# Interface review of a minibinder against a HigB family toxin

The target was a HigB family toxin from a type II toxin-antitoxin system of an Acidobacteriota bacterium. Its site consisted of beta strands bordered by loops and helices, with tyrosines and arginines prominent on the surface.

Target sequence: MYTISRRKLREFWEKKENTGSTAVLDAWYKAMDGGEWRNISDLRETFPHADLVGRCTVFNVGGNKFRIIAYINFRTQRCYILHVLTHKENDREAWKKDCGC

Starting minibinder, 92 residues: DEKEEVFRILRGMERELGEIEAELRELKRRGNRRAGRLERAIRRTERLIERVKKKIREGDLDDRIYFQAARLDNRVDSILETLEEIERELER

Co-folded model of the target and the binder:
């Protein structure tokens, strides 16, 4: 699925406090960019913890250490990375406004 | 180049909207009122796409551009769903 953009992940893992995230976020990106899925149930065969929240799909990466908030269009096979968060940043739930919640 | 990738996506949306609009012109000519309303939603969406393209040209490739592109992608999906609903109604 065309995944936009790896730059957003790189900016996150290049922060000193987030350097432990590089391998797991890059692996997520490669799996997401390289695959094709028809719907959320199909996606969950590859990403079992992917959850729908409003218009967004939420991924837990690195054993719940990191969260990716994305908009996925299954018709066009596009994935827009909206937020990359630590678990603590996700608890504020400010990102839900971008998902129609 | 990331800017060119986003432009390519936006132009793809414009092409899809153009195809839908062409189909709606025939339905509107035959008096379908939902087709007229959907055509106005398409024109609004095309204006929004142009605003995002302008922001990218002015050097604004930030997090807001991706949110705006994602929202436009969702609007195009909603427009297509509405076209499909109109087509199903005409089968009755």
């Amino acid at each position: 699925m065309y995944t936009i953009s790896r730059r957003k992940l790189r900016e996150f893992w290049e922060k000193k406090e987030n350097t432990g995230s590089t391998a797991v976020l890059d692996a997520w990106y490669k799996a997401m960019d390289g695959g094709e899925w028809r719907n959320i149930s199909d996606l969950r065969e590859t990403f079992p913890h992917a959850d729908l929240v409003g218009r967004c799909t939420v991924f837990n990466v690195g054993g719940n250490k990191f969260r990716i908030i994305a908009y996925i269009n299954f018709r066009t096979q596009r994935c827009y990375i909206l937020h990359v968060l630590t678990h603590k940043e996700n608890d504020r739930e400010a990102w839900k406004k971008d998902c129609g919640c | 180049d990331e800017k060119e990738e986003v432009f390519r996506i936006l132009r793809g949306m414009e092409r899809e909207l153009g195809e839908i609009e062409a189909e709606l012109r025939e339905l509107k000519r035959r008096g379908n009122r939902r087709a007229g309303r959907l055509e106005r939603a398409i024109r609004r969406t095309e204006r929004l796409i142009e605003r995002v393209k302008k922001k990218i040209r002015e050097g604004d490739l930030d997090d807001r551009i991706y949110f705006q592109a994602a929202r436009l992608d969702n609007r195009v999906d909603s427009i297509l769903e509405t076209l499909e609903e109109i087509e199903r109604e005409l089968e009755r």

All structures and effects on binding were computed rather than measured.

The starting binder approached with helices 1 and 3. Helix 1 lay against the target's Tyr2, Ile4, Ser5, Arg7 and Arg78, while helix 3 crossed its Tyr71, Asn73 and Tyr80. Each variant was made from, and compared with, the best design so far, called the template.

## E5L and A70G

With E5L and A70G, predicted affinity fell, and the starting design remained the template. The binder's Leu5 still rested against the target's Tyr2 but could not reproduce the glutamate's hydrogen bond. Removing the methyl group of binder Ala70 left only marginal contact with target Tyr71 and Tyr80. That loss, along with glycine's poor helix propensity, may have contributed, though neither change was tested alone.

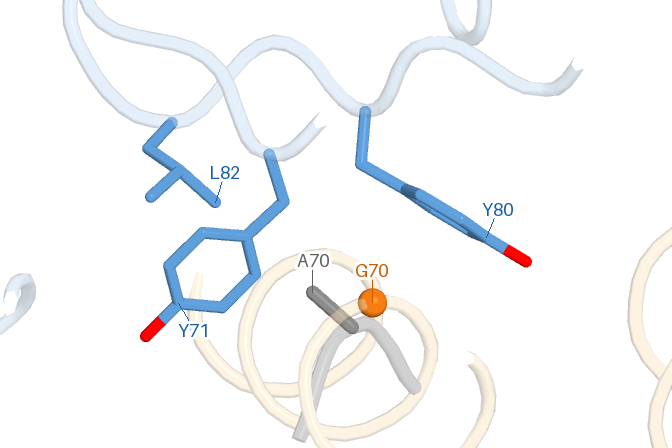
A70G beside target Tyr71, Tyr80 and Leu82, with the old side chain in gray, the new one in orange and target residues in blue. These views use one predicted model apiece and draw its polar contacts as dashes; the description keeps to bonds found in a majority of the models.

## E2I and I9Q

The variant carrying E2I and I9Q ranked far lower and was dropped. In the template, Glu2 had formed a hydrogen bond to target Ser5 and a salt bridge to Arg7, while binder Ile9 sat among target Tyr2, Ile4 and Arg78. The variant could not be placed reliably on the target, so its contacts were unknown. Either the missing charge or the added polarity could have mattered.

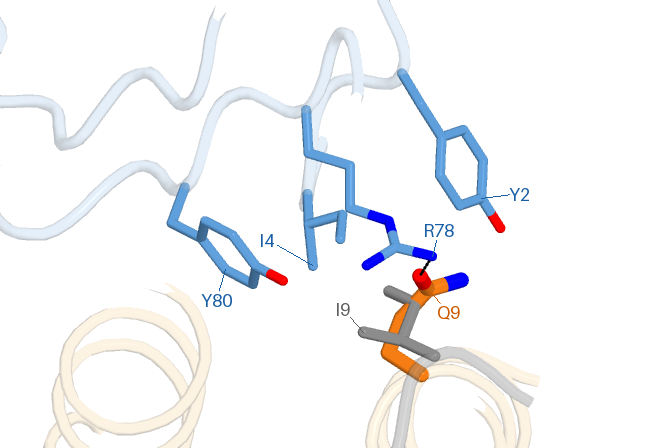
I9Q with target Tyr2, Ile4, Arg78 and Tyr80.

## E5Q and F7L

Predicted affinity rose sharply with E5Q and F7L, and both entered the template. Binder Gln5 gave up the hydrogen bond to target Tyr2 but lay against both Tyr2 and Ile4. Binder position 7 made no persistent contact before or after.

Elsewhere, binder Ile9 reached target Tyr80, binder Glu16 switched its salt bridge from target Arg75 to Arg78, and binder Asp63 paired with target Arg7, which lost its hydrogen bond to binder Tyr66. A neutral amide may have suited the nonpolar patch, or Leu7 may have adjusted how the helices sat. The two effects could not be separated.

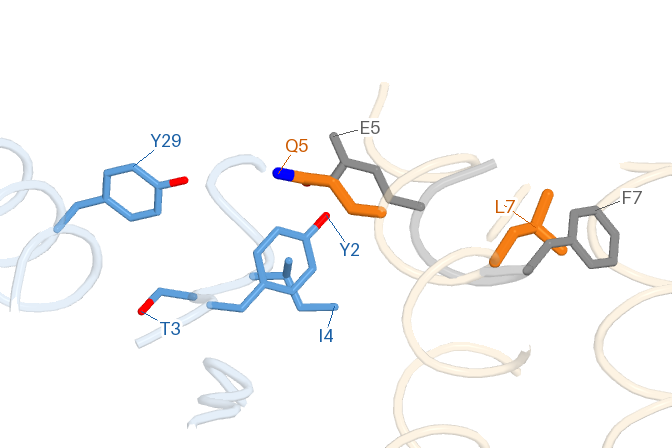
E5Q and F7L with target Tyr2, Thr3, Ile4 and Tyr29.

## E2K and A69Q

Together, E2K and A69Q were predicted to diminish binding greatly, so neither was kept. Binder Lys2 lost the glutamate's hold on target Ser5 and Arg7, as might be expected of a positive charge near an arginine. Binder Gln69 made fuller contact with target Tyr80 than alanine had. However, binder Ile9 lost contact with that ring, and the bridge from binder Glu16 reverted from target Arg78 to Arg75.

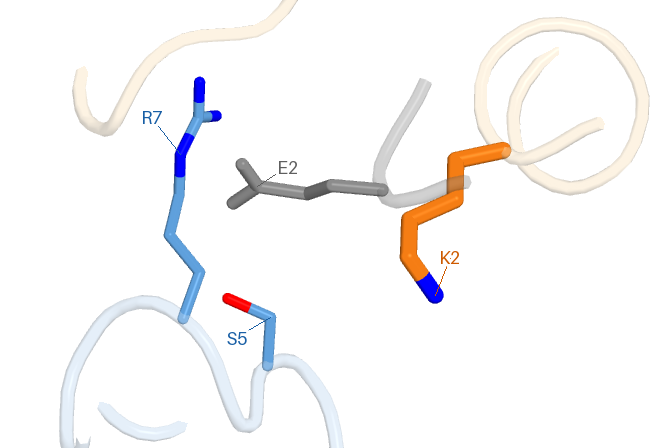
E2K with target Ser5 and Arg7.

## E16L

On its own, E16L gave much lower predicted affinity and was not adopted. Binder Glu16 had formed a salt bridge with target Arg78, whereas leucine merely grazed target Thr76. Little else changed, which suggested that this charge pair was an important part of the interface.

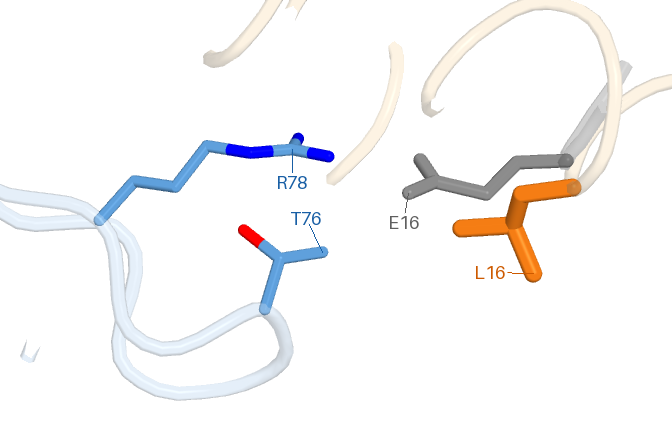
E16L with target Thr76 and Arg78.

## A22R, N74I and D77N

The combination of A22R, N74I and D77N ranked higher and became the template. Binder Ile74 kept the asparagine's contact with target Tyr71 and added target Arg55, plausibly because a branched hydrocarbon suited both the ring and the arginine's aliphatic stem. Binder Asn77 gave up the aspartate's salt bridge to target Arg75 and only skimmed the surface, while binder position 22 stayed out of the interface. The new packing was a possible source of the gain, but no variant isolated it.

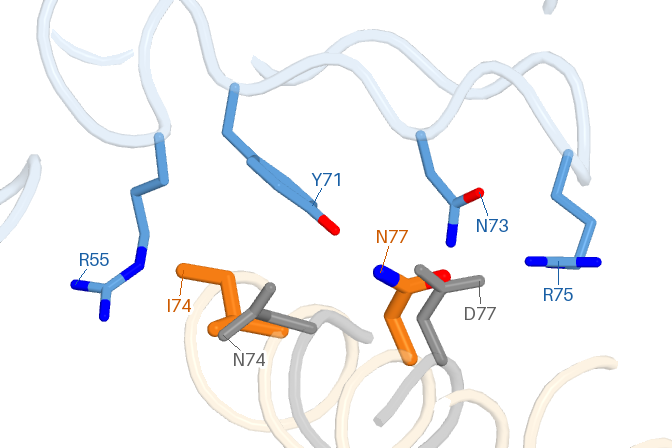
D77N and N74I with target Arg55, Tyr71, Asn73 and Arg75.

## D73Y and N77R

D73Y with N77R was predicted to destabilize the complex strongly, leaving the template unchanged. Binder Asp73 had hydrogen-bonded to target Asn73 and Tyr80 and paired with Arg78. Tyrosine kept contact with the target's rings and bonded to the backbone of its Arg78, but did not rebuild that network. Binder Arg77 brushed target Arg55, another positive residue. Target Arg78 also lost binder Glu16 and had binder Arg15 nearby, so poorer charge matching was a likely factor.

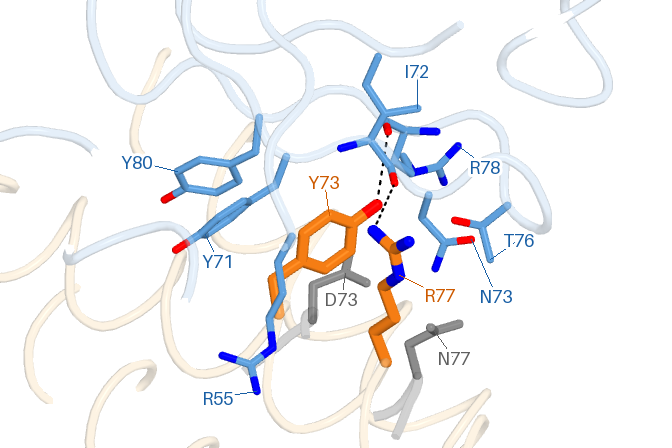
D73Y and N77R with target Arg55, Tyr71, Asn73, Arg78 and Tyr80.

## E2Y, M13E and A69L

Predicted affinity fell steeply when E2Y, M13E and A69L were combined, and the variant was set aside. Binder Tyr2 leaned on target Arg7 without the former salt bridge or the hydrogen bond to target Ser5. Binder Glu13 gained a bridge to target Arg78, but binder Glu16 lost its own. Likewise, binder Leu69 met target Tyr80 as binder Ile9 lost it. The new contacts seemed to replace existing ones rather than add to them.

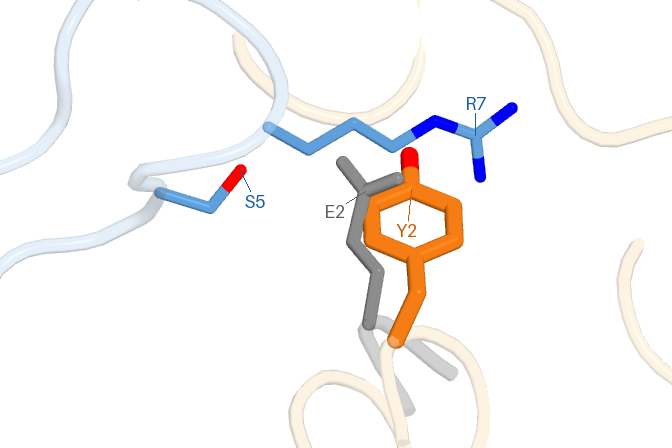
E2Y with target Ser5 and Arg7.

## E2W, Y66W and N77Q

A variant with E2W, Y66W and N77Q ranked far below the template and was discarded. Binder Trp2 covered target Ser5 and Arg7 but lacked the glutamate's polar bonds. Binder Tyr66 had hydrogen-bonded to the target backbone at Ile4, Ser5 and Ile81, and tryptophan, which has no hydroxyl, retained only the link to Ile81. A new hydrogen bond from binder Gln77 to target Asn73 apparently did not compensate.

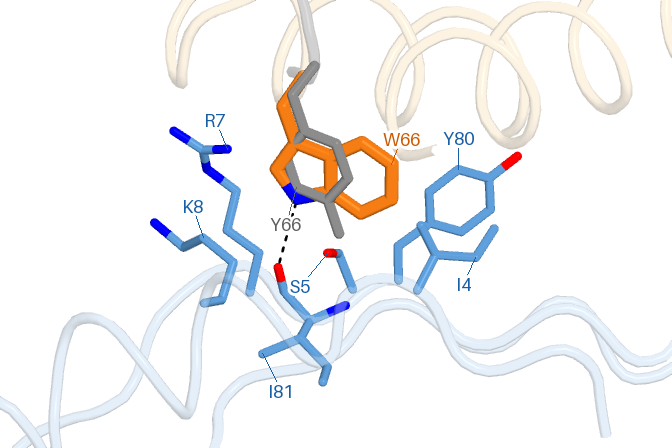
Y66W with target Ile4, Ser5, Arg7, Lys8, Tyr80 and Ile81.

## I9K

The single change I9K was predicted to diminish binding severely and was not retained. Binder Ile9 had nestled among target Tyr2, Ile4, Arg78 and Tyr80. With lysine, no dependable arrangement of the complex emerged. Placing a positive charge in a largely nonpolar pocket, beside an arginine, was probably costly.

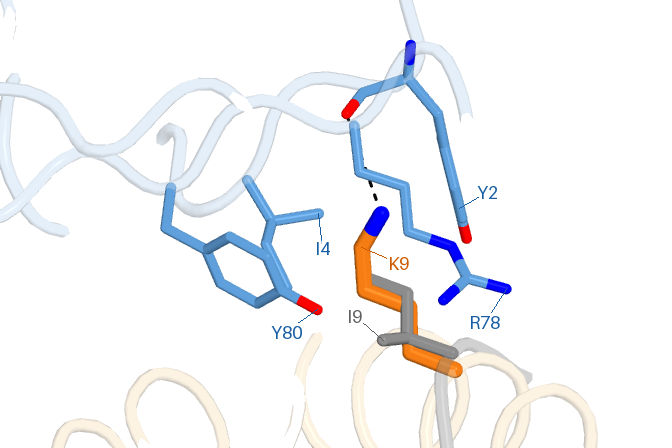
I9K with target Tyr2, Ile4, Arg78 and Tyr80.

## I9V

Predicted affinity was higher with I9V, which was carried into the template. Although shorter by one carbon, valine touched the same target residues as isoleucine: Tyr2, Ile4, Arg78 and Tyr80. It preserved the nonpolar character of the position, but the contacts did not explain the improvement.

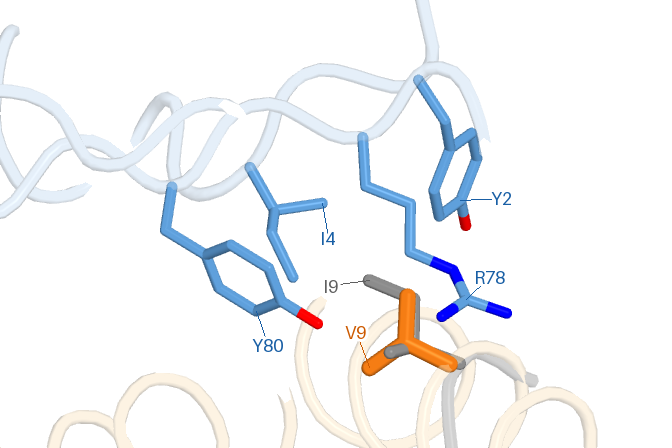
I9V with target Tyr2, Ile4, Arg78 and Tyr80.

## A69R, D73N and E84L

Combining A69R, D73N and E84L lowered predicted affinity greatly, and the template stood. The binder's position was too uncertain to assign new contacts. The changes removed the carboxylates that had linked binder Asp73 to target Arg78 and binder Glu84 to target Arg75, and put a bulky cation where alanine had grazed target Tyr80. This shift toward positive charge probably suited the arginine-rich site poorly.

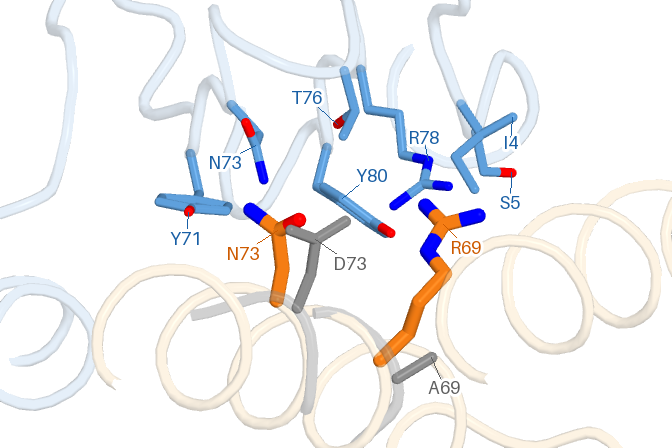
D73N and A69R, laid onto the earlier design's pose, with target Tyr71, Asn73, Arg78 and Tyr80.

## R8Q and E84F

R8Q and E84F left predicted affinity about the same and were not carried forward. Binder Gln8 kept the arginine's contact with target Tyr2 and added a hydrogen bond to it. Binder Phe84 traded a salt bridge with target Arg75 for a glancing contact. Either both positions were tolerant or the effects offset each other.

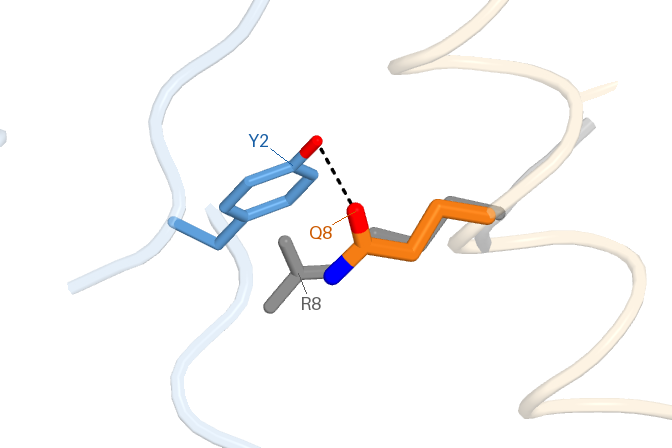
R8Q with target Tyr2.

## E16V

The E16V variant ranked much lower and was rejected. Binder Val16 made no lasting contact with the target, and target Arg78 lost its salt bridges to both Glu16 and Asp73 of the binder. Valine's modest helix propensity might have added to the cost, but the similar result with leucine pointed to the missing carboxylate as the shared cause.

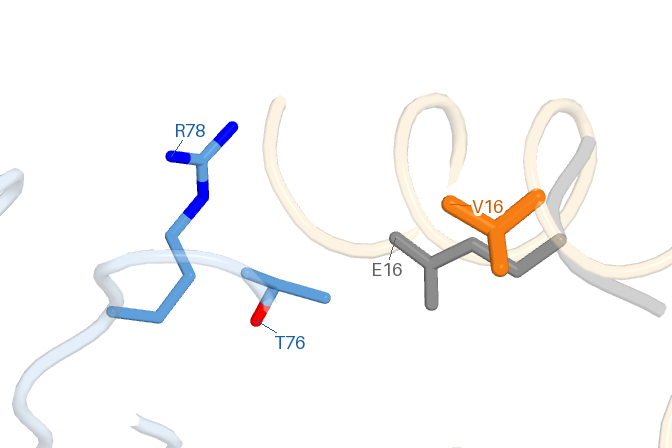
E16V with target Thr76 and Arg78.

## V9Q and F67W

Pairing V9Q with F67W was predicted to destabilize the complex markedly, so the template was kept. Binder Gln9 hydrogen-bonded to target Arg78 but no longer met Tyr80, and binder Gln5 and Arg8 lost contact with target Ile4 and Tyr2, respectively. Binder Trp67 preserved the phenylalanine's contacts with target Leu82 and His83 and added Asp98. The result was consistent with a nonpolar preference at binder position 9, although the tryptophan could also have contributed.

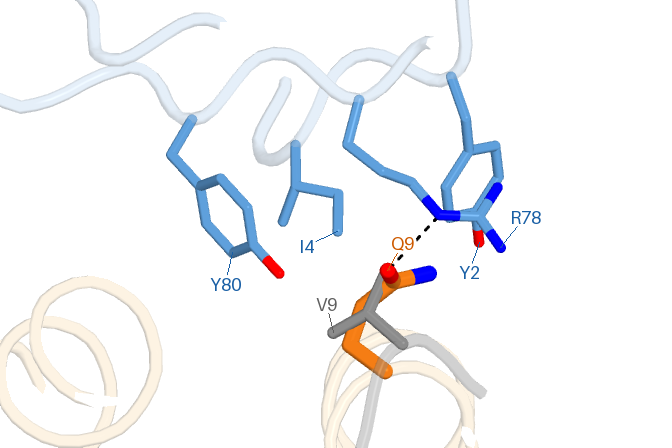
V9Q with target Tyr2, Ile4, Arg78 and Tyr80.

## V9F

With V9F, the variant ranked about level with the template, which kept valine. The ring engaged the same target residues, Tyr2, Ile4, Arg78 and Tyr80, while binder Gln5 and Arg8 lost their contacts with target Tyr2. The pocket apparently accepted a larger nonpolar group, so small size alone was unlikely to explain valine's advantage over isoleucine.

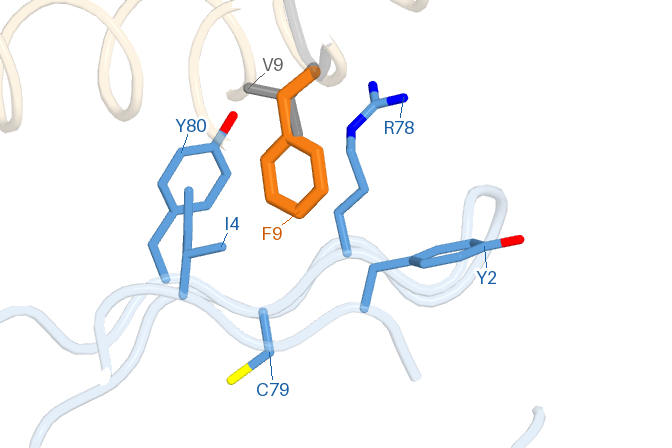
V9F with target Tyr2, Ile4, Arg78, Cys79 and Tyr80.

## E84N

Predicted affinity was essentially unchanged by E84N, and the template retained glutamate. Binder Asn84 lost the salt bridge to target Arg75 and made no regular contact in its place. That arginine paired with binder Glu16 instead. Together with the earlier Phe84 variant, this suggested that the bridge from position 84 was dispensable.

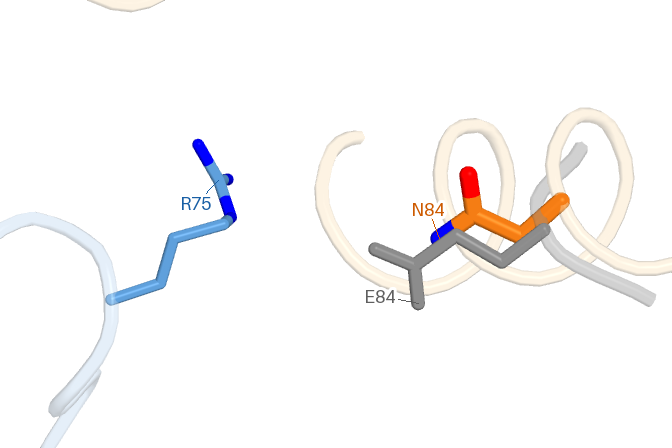
E84N with target Arg75.

## The final design

The best design was the template established by I9V. It carried E5Q, F7L, I9V, A22R, N74I and D77N, ranked far higher than the start, and had a confidently predicted interface.

Final sequence: DEKEQVLRVLRGMERELGEIERELRELKRRGNRRAGRLERAIRRTERLIERVKKKIREGDLDDRIYFQAARLDIRVNSILETLEEIERELER

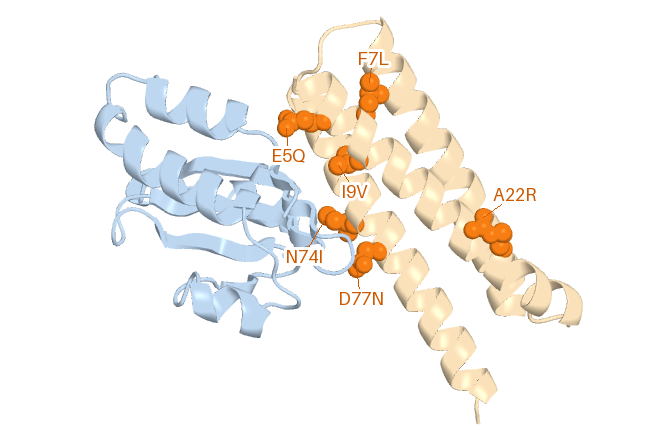
The whole final complex, with the target in pale blue, the binder in pale orange and side chains that differ from the start as orange spheres.

## What this target wants from a binder

The clearest preferences came from single changes on helix 1. The predictions favored a nonpolar side chain at binder position 9, facing target Tyr2, Ile4, Arg78 and Tyr80, with valine and phenylalanine ranking alike. They also favored glutamate at binder position 16, paired with target Arg78.

Combined changes gave less direct support for three more binder residues: Glu2 against target Ser5 and Arg7, Tyr66 bonded to the target backbone, and Asp73 linking target Asn73, Arg78 and Tyr80. Binder Gln5 and Ile74 extended the packing in higher-ranked variants, though neither was tested alone. Binder position 84, and perhaps position 8, appeared tolerant.

The predictions disfavored lysine at binder position 9 and aliphatic residues at 16. Every variant that replaced binder Glu2 or Asp73, enlarged Ala69, or introduced Gln9 or Gly70 also ranked lower, always alongside other changes. Overall, they favored a binder that filled the tyrosine-lined pocket with a nonpolar group and kept acidic partners beside the target's Arg7 and Arg78.